Side-chain replacements in a minibinder for 6-carboxy-5,6,7,8-tetrahydropterin synthase

The target was bacterial 6-carboxy-5,6,7,8-tetrahydropterin synthase.

Target sequence: MYEIYVAARFEAAHRLVGDFGPATRLHGHTYRLEVLVRGERLDGSGVLFDIGELRGAVDELAAGLHYRNLDDVPGLEGRNTTAEVVADHAWEKLAPGLRGRGLDSLLVRVWESPDVYAAREDAL

Starting binder: MKLHIFAIFDPEYNDYVVLISFEDEETGEYEGAQYIMSKDDFEETDFSAEKIIEIAEDDDVYFFER

In silico complex, binder last:
């Protein structure tokens, strides 16, 4: 099993609905978005997947969230924008471009701080 | 050291949420702080590096787990 890793940062604000104490007020995080793809086979050049292409997709995804209120982002509207839901959103945005490309799985981690993340991992 | 500023207006409270982040360009590590500023105070503030450091040293820095 081979793996490629790409990361990006974005800064965004959100608020949570429910029993979340201070997080129910609009507030911000510096998020770290980590993206990992895995597969069992390399091509004839020894490549699992083009890192530049993956980086471009991840950077574009992060740019669409950067300096936003996440509660207003298409695909996140009407959802409680927890790190889990943001990871789900990022996974769903990336997966279509990765399917059918020889990859077995996609893992997305969303860090709300240097030591706390939520993630979604599923087969492609 | 690279400084980032993100500010967003909250119409419910008529104030700005201001996120100030410090990036260590050698390690890529990030450290951030956020503040709440009244609309009038925010709009009158000139965010120089000296002013940002003064704000970041304030005891009223807020931390959010979610």
């Amino acid at each position: 099993m081979y793996e490629i890793y790409v990361a990006a940062r974005f800064e965004a604000a959100h608020r949570l609905v429910g029993d979340f104490g201070p997080a129910t007020r609009l507030h911000g995080h510096t998020y770290r978005l980590e993206v990992l793809v895995r597969g069992e086979r390399l091509d004839g050049s020894g490549v699992l997947f083009d890192i530049g292409e993956l980086r471009g997709a991840v950077d574009e995804l992060a740019a669409g969230l950067h300096y936003r209120n996440l509660d207003d982002v298409p695909g996140l509207e009407g959802r409680n924008t927890t790190a889990e839901v943001v990871a789900d959103h990022a996974w769903e945005k990336l997966a279509p471009g990765l399917r059918g490309r020889g990859l077995d799985s996609l893992l997305v981690r969303v860090w709300e701080s240097p030591d706390v993340y939520a993630a979604r991992e599923d087969a492609l | 050291m690279k400084l980032h500023i993100f500010a967003i207006f909250d119409p419910e409270y008529n104030d700005y949420v201001v996120l100030i982040s410090f990036e260590d360009e050698e390690t890529g590590e990030y450290e951030g702080a956020q503040y709440i500023m009244s609309k009038d105070d925010f709009e009158e503030t000139d965010f120089s590096a000296e002013k940002i450091i003064e704000i970041a040293e304030d005891d009223d820095v807020y931390f959010f787990e979610r």

All structures and binding outcomes here are predictions drawn from modeled interfaces, not measurements.

Step 1 made the replacement D15E in the binder's second strand, and the design ranked better. Both aspartate and glutamate formed a salt bridge with target R25. Glutamate's extra methylene may have let it reach the arginine with less strain. This design became the parent, the one on which further replacements were made.

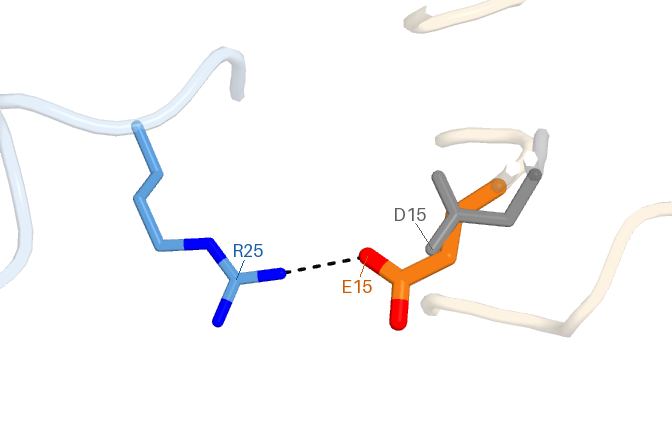
D15E beside target R25, with the old side chain gray, the new one orange and target residues blue. Dashes in these pictures mark polar contacts in a single prediction; only those that persist from model to model count as bonds in the text.

Step 2 combined H4K, Y13G and R66A and ranked far worse. In the parent, binder H4 grazed target E11 and Y67, and loop residue Y13 lay against target R25. The binder's terminal R66 made backbone hydrogen bonds with target H14, H27 and H29, touched L16 and formed a salt bridge with E84. The variant could not be placed reliably on the target. Shortening R66 was a plausible cause, but it was not tested alone.

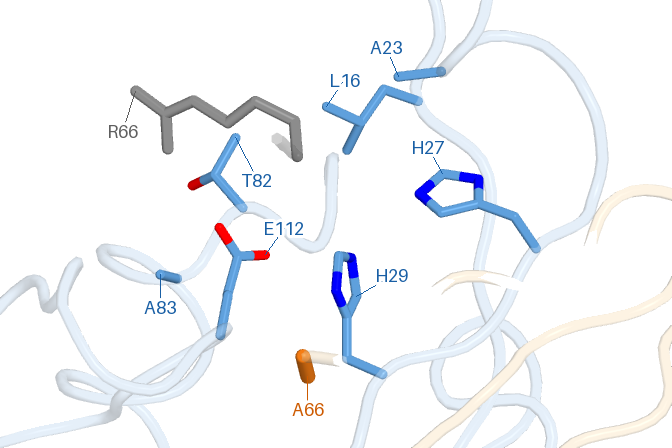
R66A laid onto the parent's pose, with target L16, H27, H29 and E112 among the residues drawn.

In step 3, E65L was predicted to weaken binding and was not kept. This residue in the binder's tail went from brushing target H29, E112 and V116 to brushing S113. Its neighbor R66 lost the backbone hydrogen bonds with target H14, H27 and H29, suggesting that the tail had slipped without finding a good hydrophobic contact for leucine.

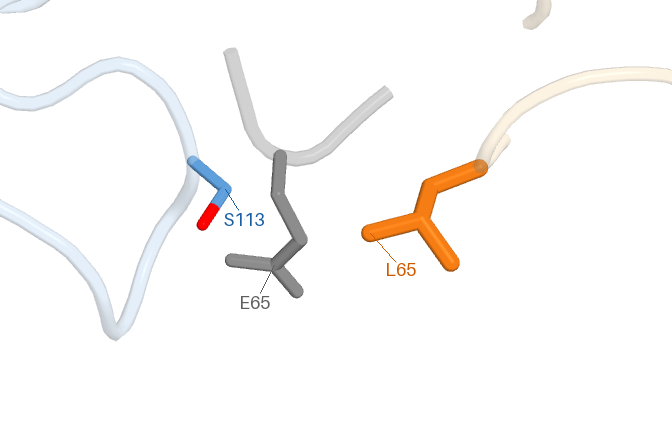
E65L near target S113, with the old binder laid onto the new pose.

Step 4 paired Q34W with E65L and was predicted to strengthen binding. On the binder's third strand, Q34 had touched target G28 and hydrogen-bonded to its backbone. Tryptophan, with its broad ring and polar NH, spread over target E11, A12, A13, G28 and H29, and the residue hydrogen-bonded to E11 and the H29 backbone.

The pose shifted, and binder L65 now rested on target P22 and H27. Binder L19 reached target Y67 and binder Y30 bonded to target E11, while binder F6 left target E11, A12 and A13. Since E65L alone had ranked worse, tryptophan probably drove the gain, perhaps partly by giving leucine a better setting. Both replacements entered the parent.

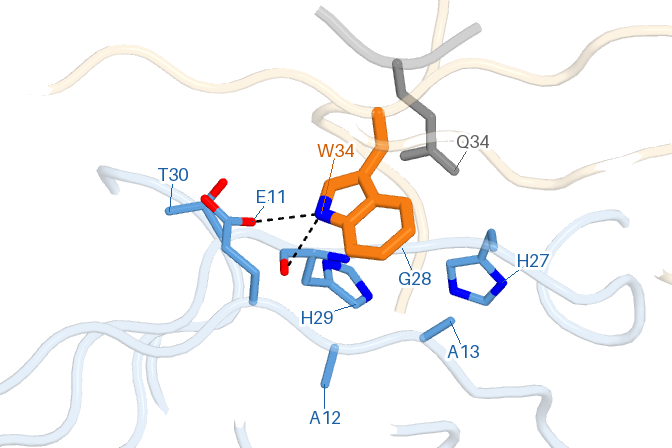
Q34W with target E11 to A13 and H27 to T30.

Step 5 introduced E15F, I36R and R66Q, which together were expected to hurt greatly. Binder F15 touched target L26 but gave up the salt bridge to R25, and binder R36 brought a positive charge near that same arginine. Binder Q66 only skimmed target R9 and T30, losing the histidine bonds and the salt bridges to target E84 and E112. Each replacement worsened the charge match, so all could have contributed.

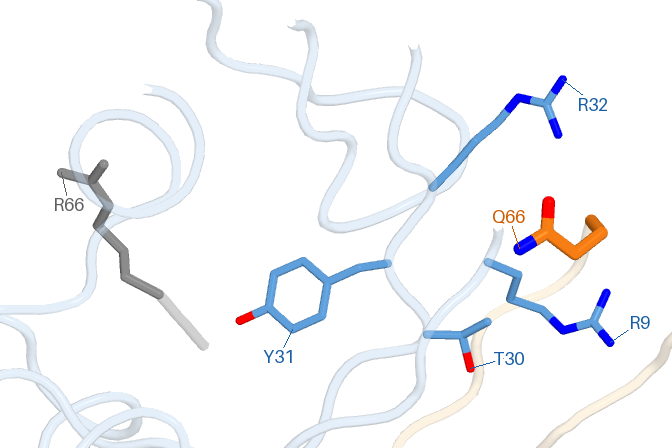
R66Q near target R9, T30, Y31 and R32, with the old binder laid onto the new pose.

With F6Y and L19M, step 6 ranked worse. On the binder's first strand, Y6 kept phenylalanine's contact with target Y67, added R68 and hydrogen-bonded to the N69 backbone. On the second, M19 kept leucine's contact with target E11 but lost Y67. Further hydrogen bonds appeared elsewhere, yet such bonds must repay the cost of displacing water, and these may not have offset the lost packing.

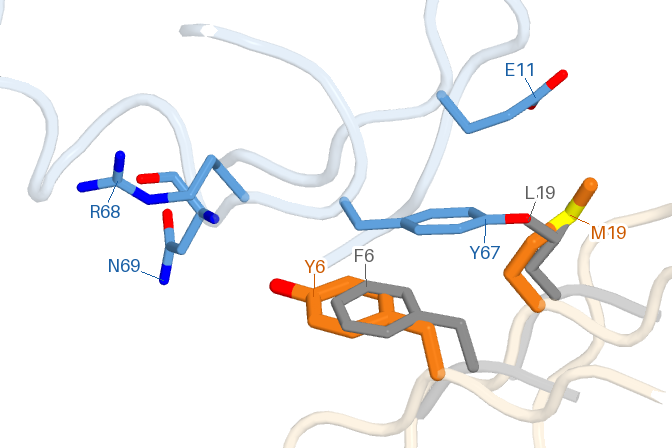
F6Y and L19M with target E11, Y67, R68 and N69.

Step 7, F6I with F63Y, was predicted to destabilize the complex. Binder I6 still met target Y67, and position 63 had no lasting target contact in either form. The binder's tail rearranged, with L65 leaving target P22 and H27 and binder F64 moving onto that proline. Either replacement could have been responsible.

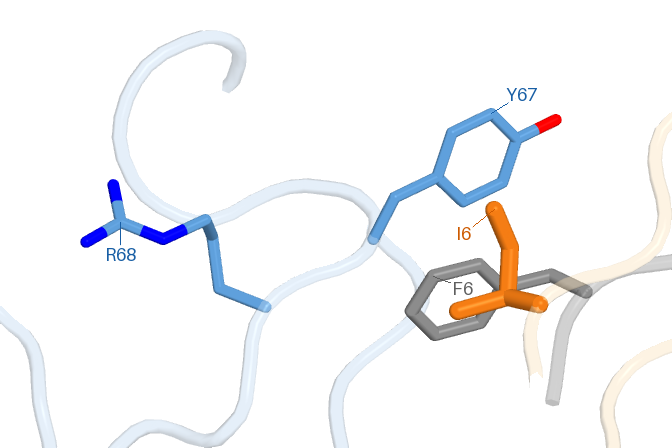
F6I beside target Y67 and R68.

E15Y, W34A and I36Y made up step 8, which ranked far worse. No trustworthy pose emerged, so the new contacts were unknown. Tyrosine at binder position 15 could not form the salt bridge to target R25, and alanine could hardly cover the surface that W34 had. These losses seemed likelier causes than replacing I36, which had only grazed target R25 and L26.

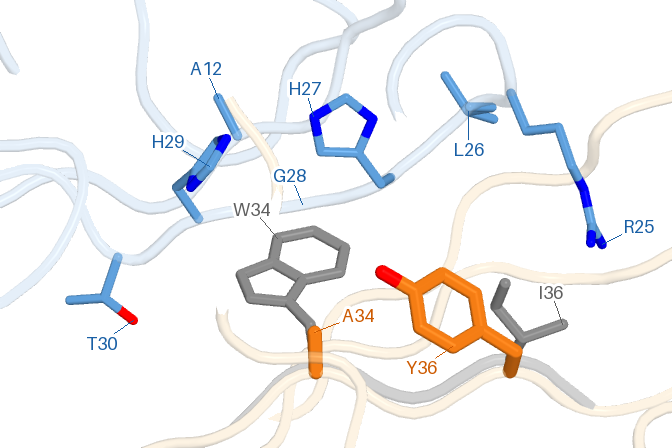
W34A and I36Y with target A12 and R25 to T30.

Step 9 brought H4V, D10Q and R66V and was predicted to weaken binding sharply. Binder V4 settled against target Y67, and binder Q10 retained the contact with target L26. The pose shifted, and binder V66 lay on target S113 and P114, bonding to the S113 backbone. Those contacts apparently made a poor substitute for the histidine and glutamate partners of R66, although the other replacements may have shared the blame.

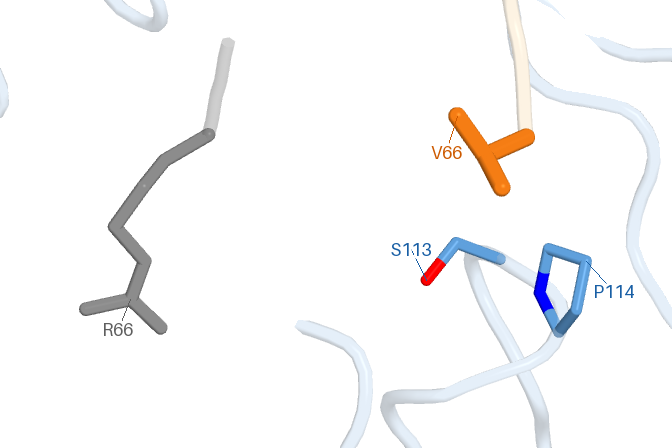
R66V near target S113 and P114, with the old binder laid onto the new pose.

In step 10, F6M alone ranked far worse. Methionine still touched target Y67, while binder F64 displaced L65 from target P22 and H27. A rigid phenyl ring may have supported the binder's sheet against the tyrosine better than a flexible chain did, but the contacts did not explain so large a loss.

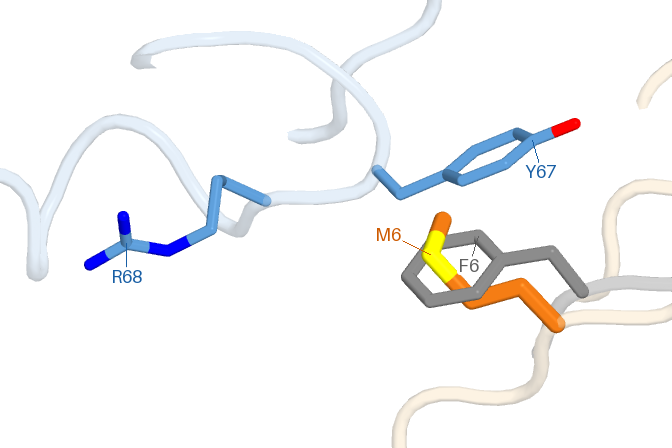
F6M beside target Y67 and R68.

Step 11 placed I53H in the binder's second helix and left the ranking about the same, so the parent stood. Neither side chain made steady contact with the target. Binder F64 again took over target P22 and H27 from L65, which suggested that this exchange was not costly in itself.

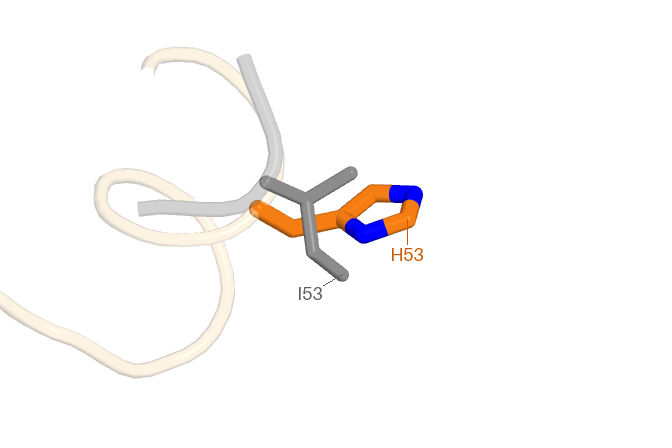
I53H, with no target residue near enough to draw.

Step 12 combined V17Y, Y30F and W34Y and was predicted to destabilize the complex severely. In the parent, binder V17 fitted against target L26 and H27, while binder Y30 and W34 both hydrogen-bonded to target E11. The variant's placement was too uncertain to interpret. Crowding at 17, a missing hydroxyl at 30 and a smaller ring at 34 were all possible causes.

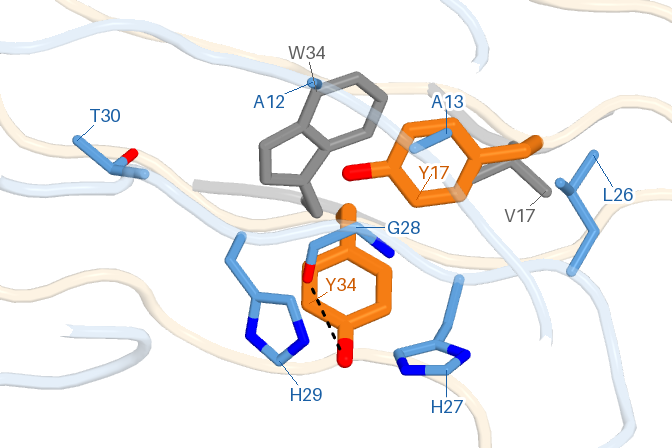
W34Y and V17Y with target A12, A13 and L26 to T30.

Y13E, A33N and I36W, made together in step 13, were expected to help. Where isoleucine had scarcely reached the target, W36 on the binder's third strand lay against target R25 and H27 and hydrogen-bonded to the L26 backbone. Binder E13 loosened the contact with target R25, and position 33 remained without a steady partner. Indole rings suit the flat faces of arginine and histidine, making W36 the likeliest contributor, though it was not isolated. All three replacements passed into the parent.

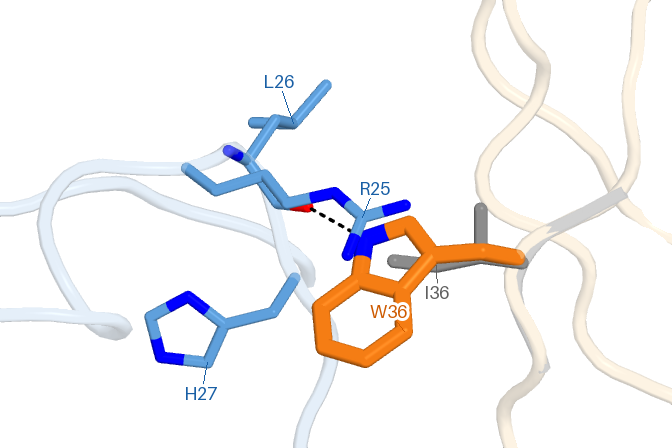
I36W with target R25, L26 and H27.

Step 14 tried H4R, I8L and E12K and ranked about level with the parent, which was retained. Binder R4 stayed against target Y67 but lost histidine's hydrogen bond to it. Binder L8 kept target N69 and released L26, and binder K12 approached the like charge of target R15. These apparent drawbacks had little net effect.

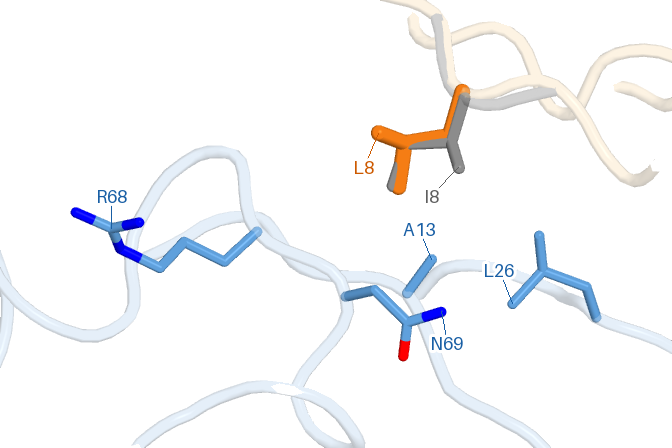
I8L with target A13, L26, R68 and N69.

In step 15, I8L with E57K made no clear difference to predicted binding, and neither was kept. Leucine again touched target N69 without isoleucine's contact with L26, and position 57 in the binder's second helix had no steady target partner. Position 8 thus seemed to tolerate another aliphatic side chain of the same size.

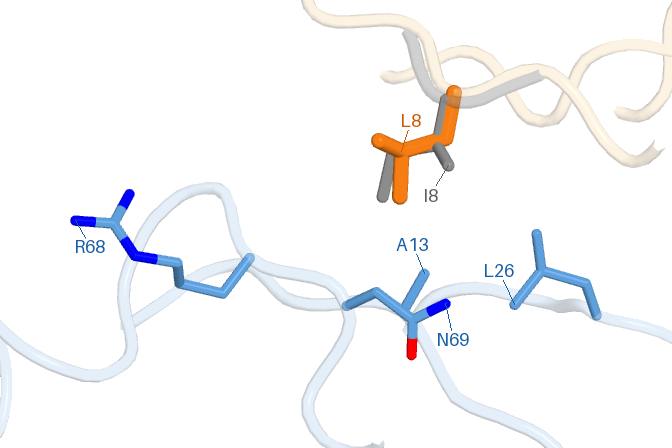
I8L beside target A13, L26, R68 and N69.

Step 16 joined F6L to E15A and was expected to hurt considerably. Binder L6 still met target Y67, but A15 lost the salt bridge to target R25. Binder W36 also lost its bond to the target L26 backbone and its contact with H27, and binder Y30 lost its bond to target E11. The disturbance therefore spread beyond the replaced sites, and neither replacement could be singled out.

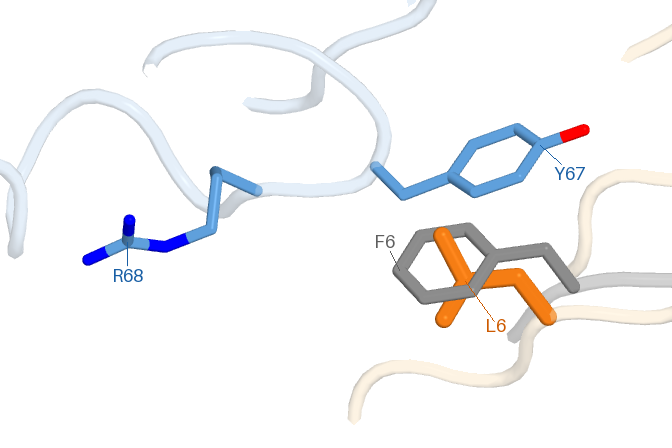
F6L beside target Y67 and R68.

Step 17, the single replacement I8Q, was predicted to weaken binding greatly. Isoleucine had rested on target L26 and N69, whereas glutamine made only glancing contact with these and A13. Binder W34 also lost its hydrogen bonds to target E11 and H29. Because leucine had been tolerated without touching L26, glutamine's polarity was the more likely problem.

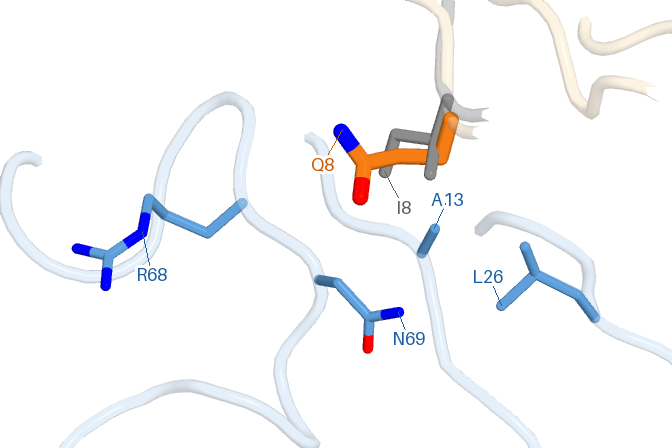
I8Q with target A13, L26, R68 and N69.

G32A, in step 18, left the ranking essentially unchanged and was not adopted. On the binder's third strand, glycine and alanine both just skimmed target E11 and T30. Binder Y30 lost its packing against target E11, with no evident cost.

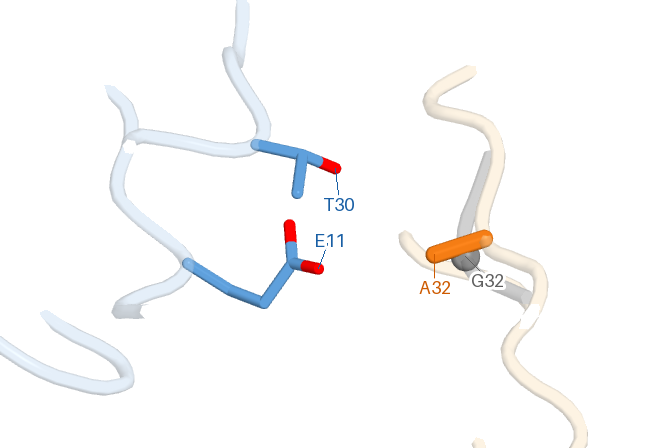
G32A near target E11 and T30.

The best design was the one from step 13, carrying Y13E, D15E, A33N, Q34W, I36W and E65L. It ranked far better than the starting binder, and its interface was predicted with confidence.

Final binder: MKLHIFAIFDPEENEYVVLISFEDEETGEYEGNWYWMSKDDFEETDFSAEKIIEIAEDDDVYFFLR

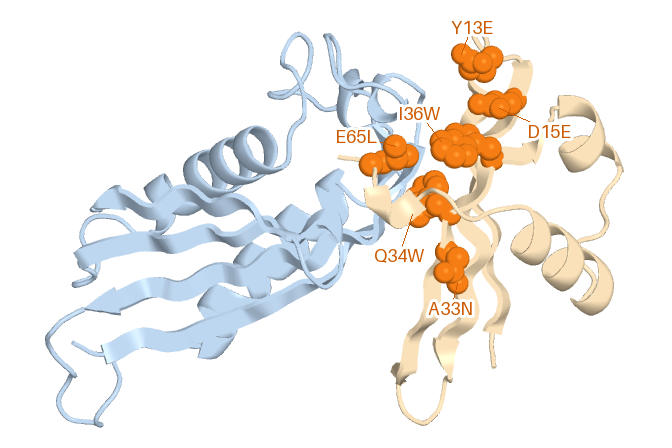
The final complex, with the target pale blue, the binder pale orange and side chains that differ from the start as orange spheres.

Overall, the predictions favored a binder sheet presenting large aromatic residues that could also hydrogen-bond. Binder W34 covered target E11 to A13, G28 and H29, binder W36 lay along target R25 to H27, and binder Y30 met target R9 and E11. They also favored matched charges, with glutamate at binder position 15 facing target R25, and arginine at 66 reaching target E84 and E112 while making backbone bonds with H14, H27 and H29.

Hydrophobic packing completed the modeled interface. Phenylalanine was preferred at binder position 6 against target Y67, and isoleucine or leucine at 8 beside target N69, with binder V17 and L19 adding contacts from the second strand. Binder L65, on target P22, A23 and H27, was favored only in the company of W34.

The predictions argued against methionine at 6 and glutamine at 8. Less directly, since these came in combinations, they argued against other replacements of F6, shrinking W34, removing the charge at 15 or 66, and placing a positive side chain beside target R25.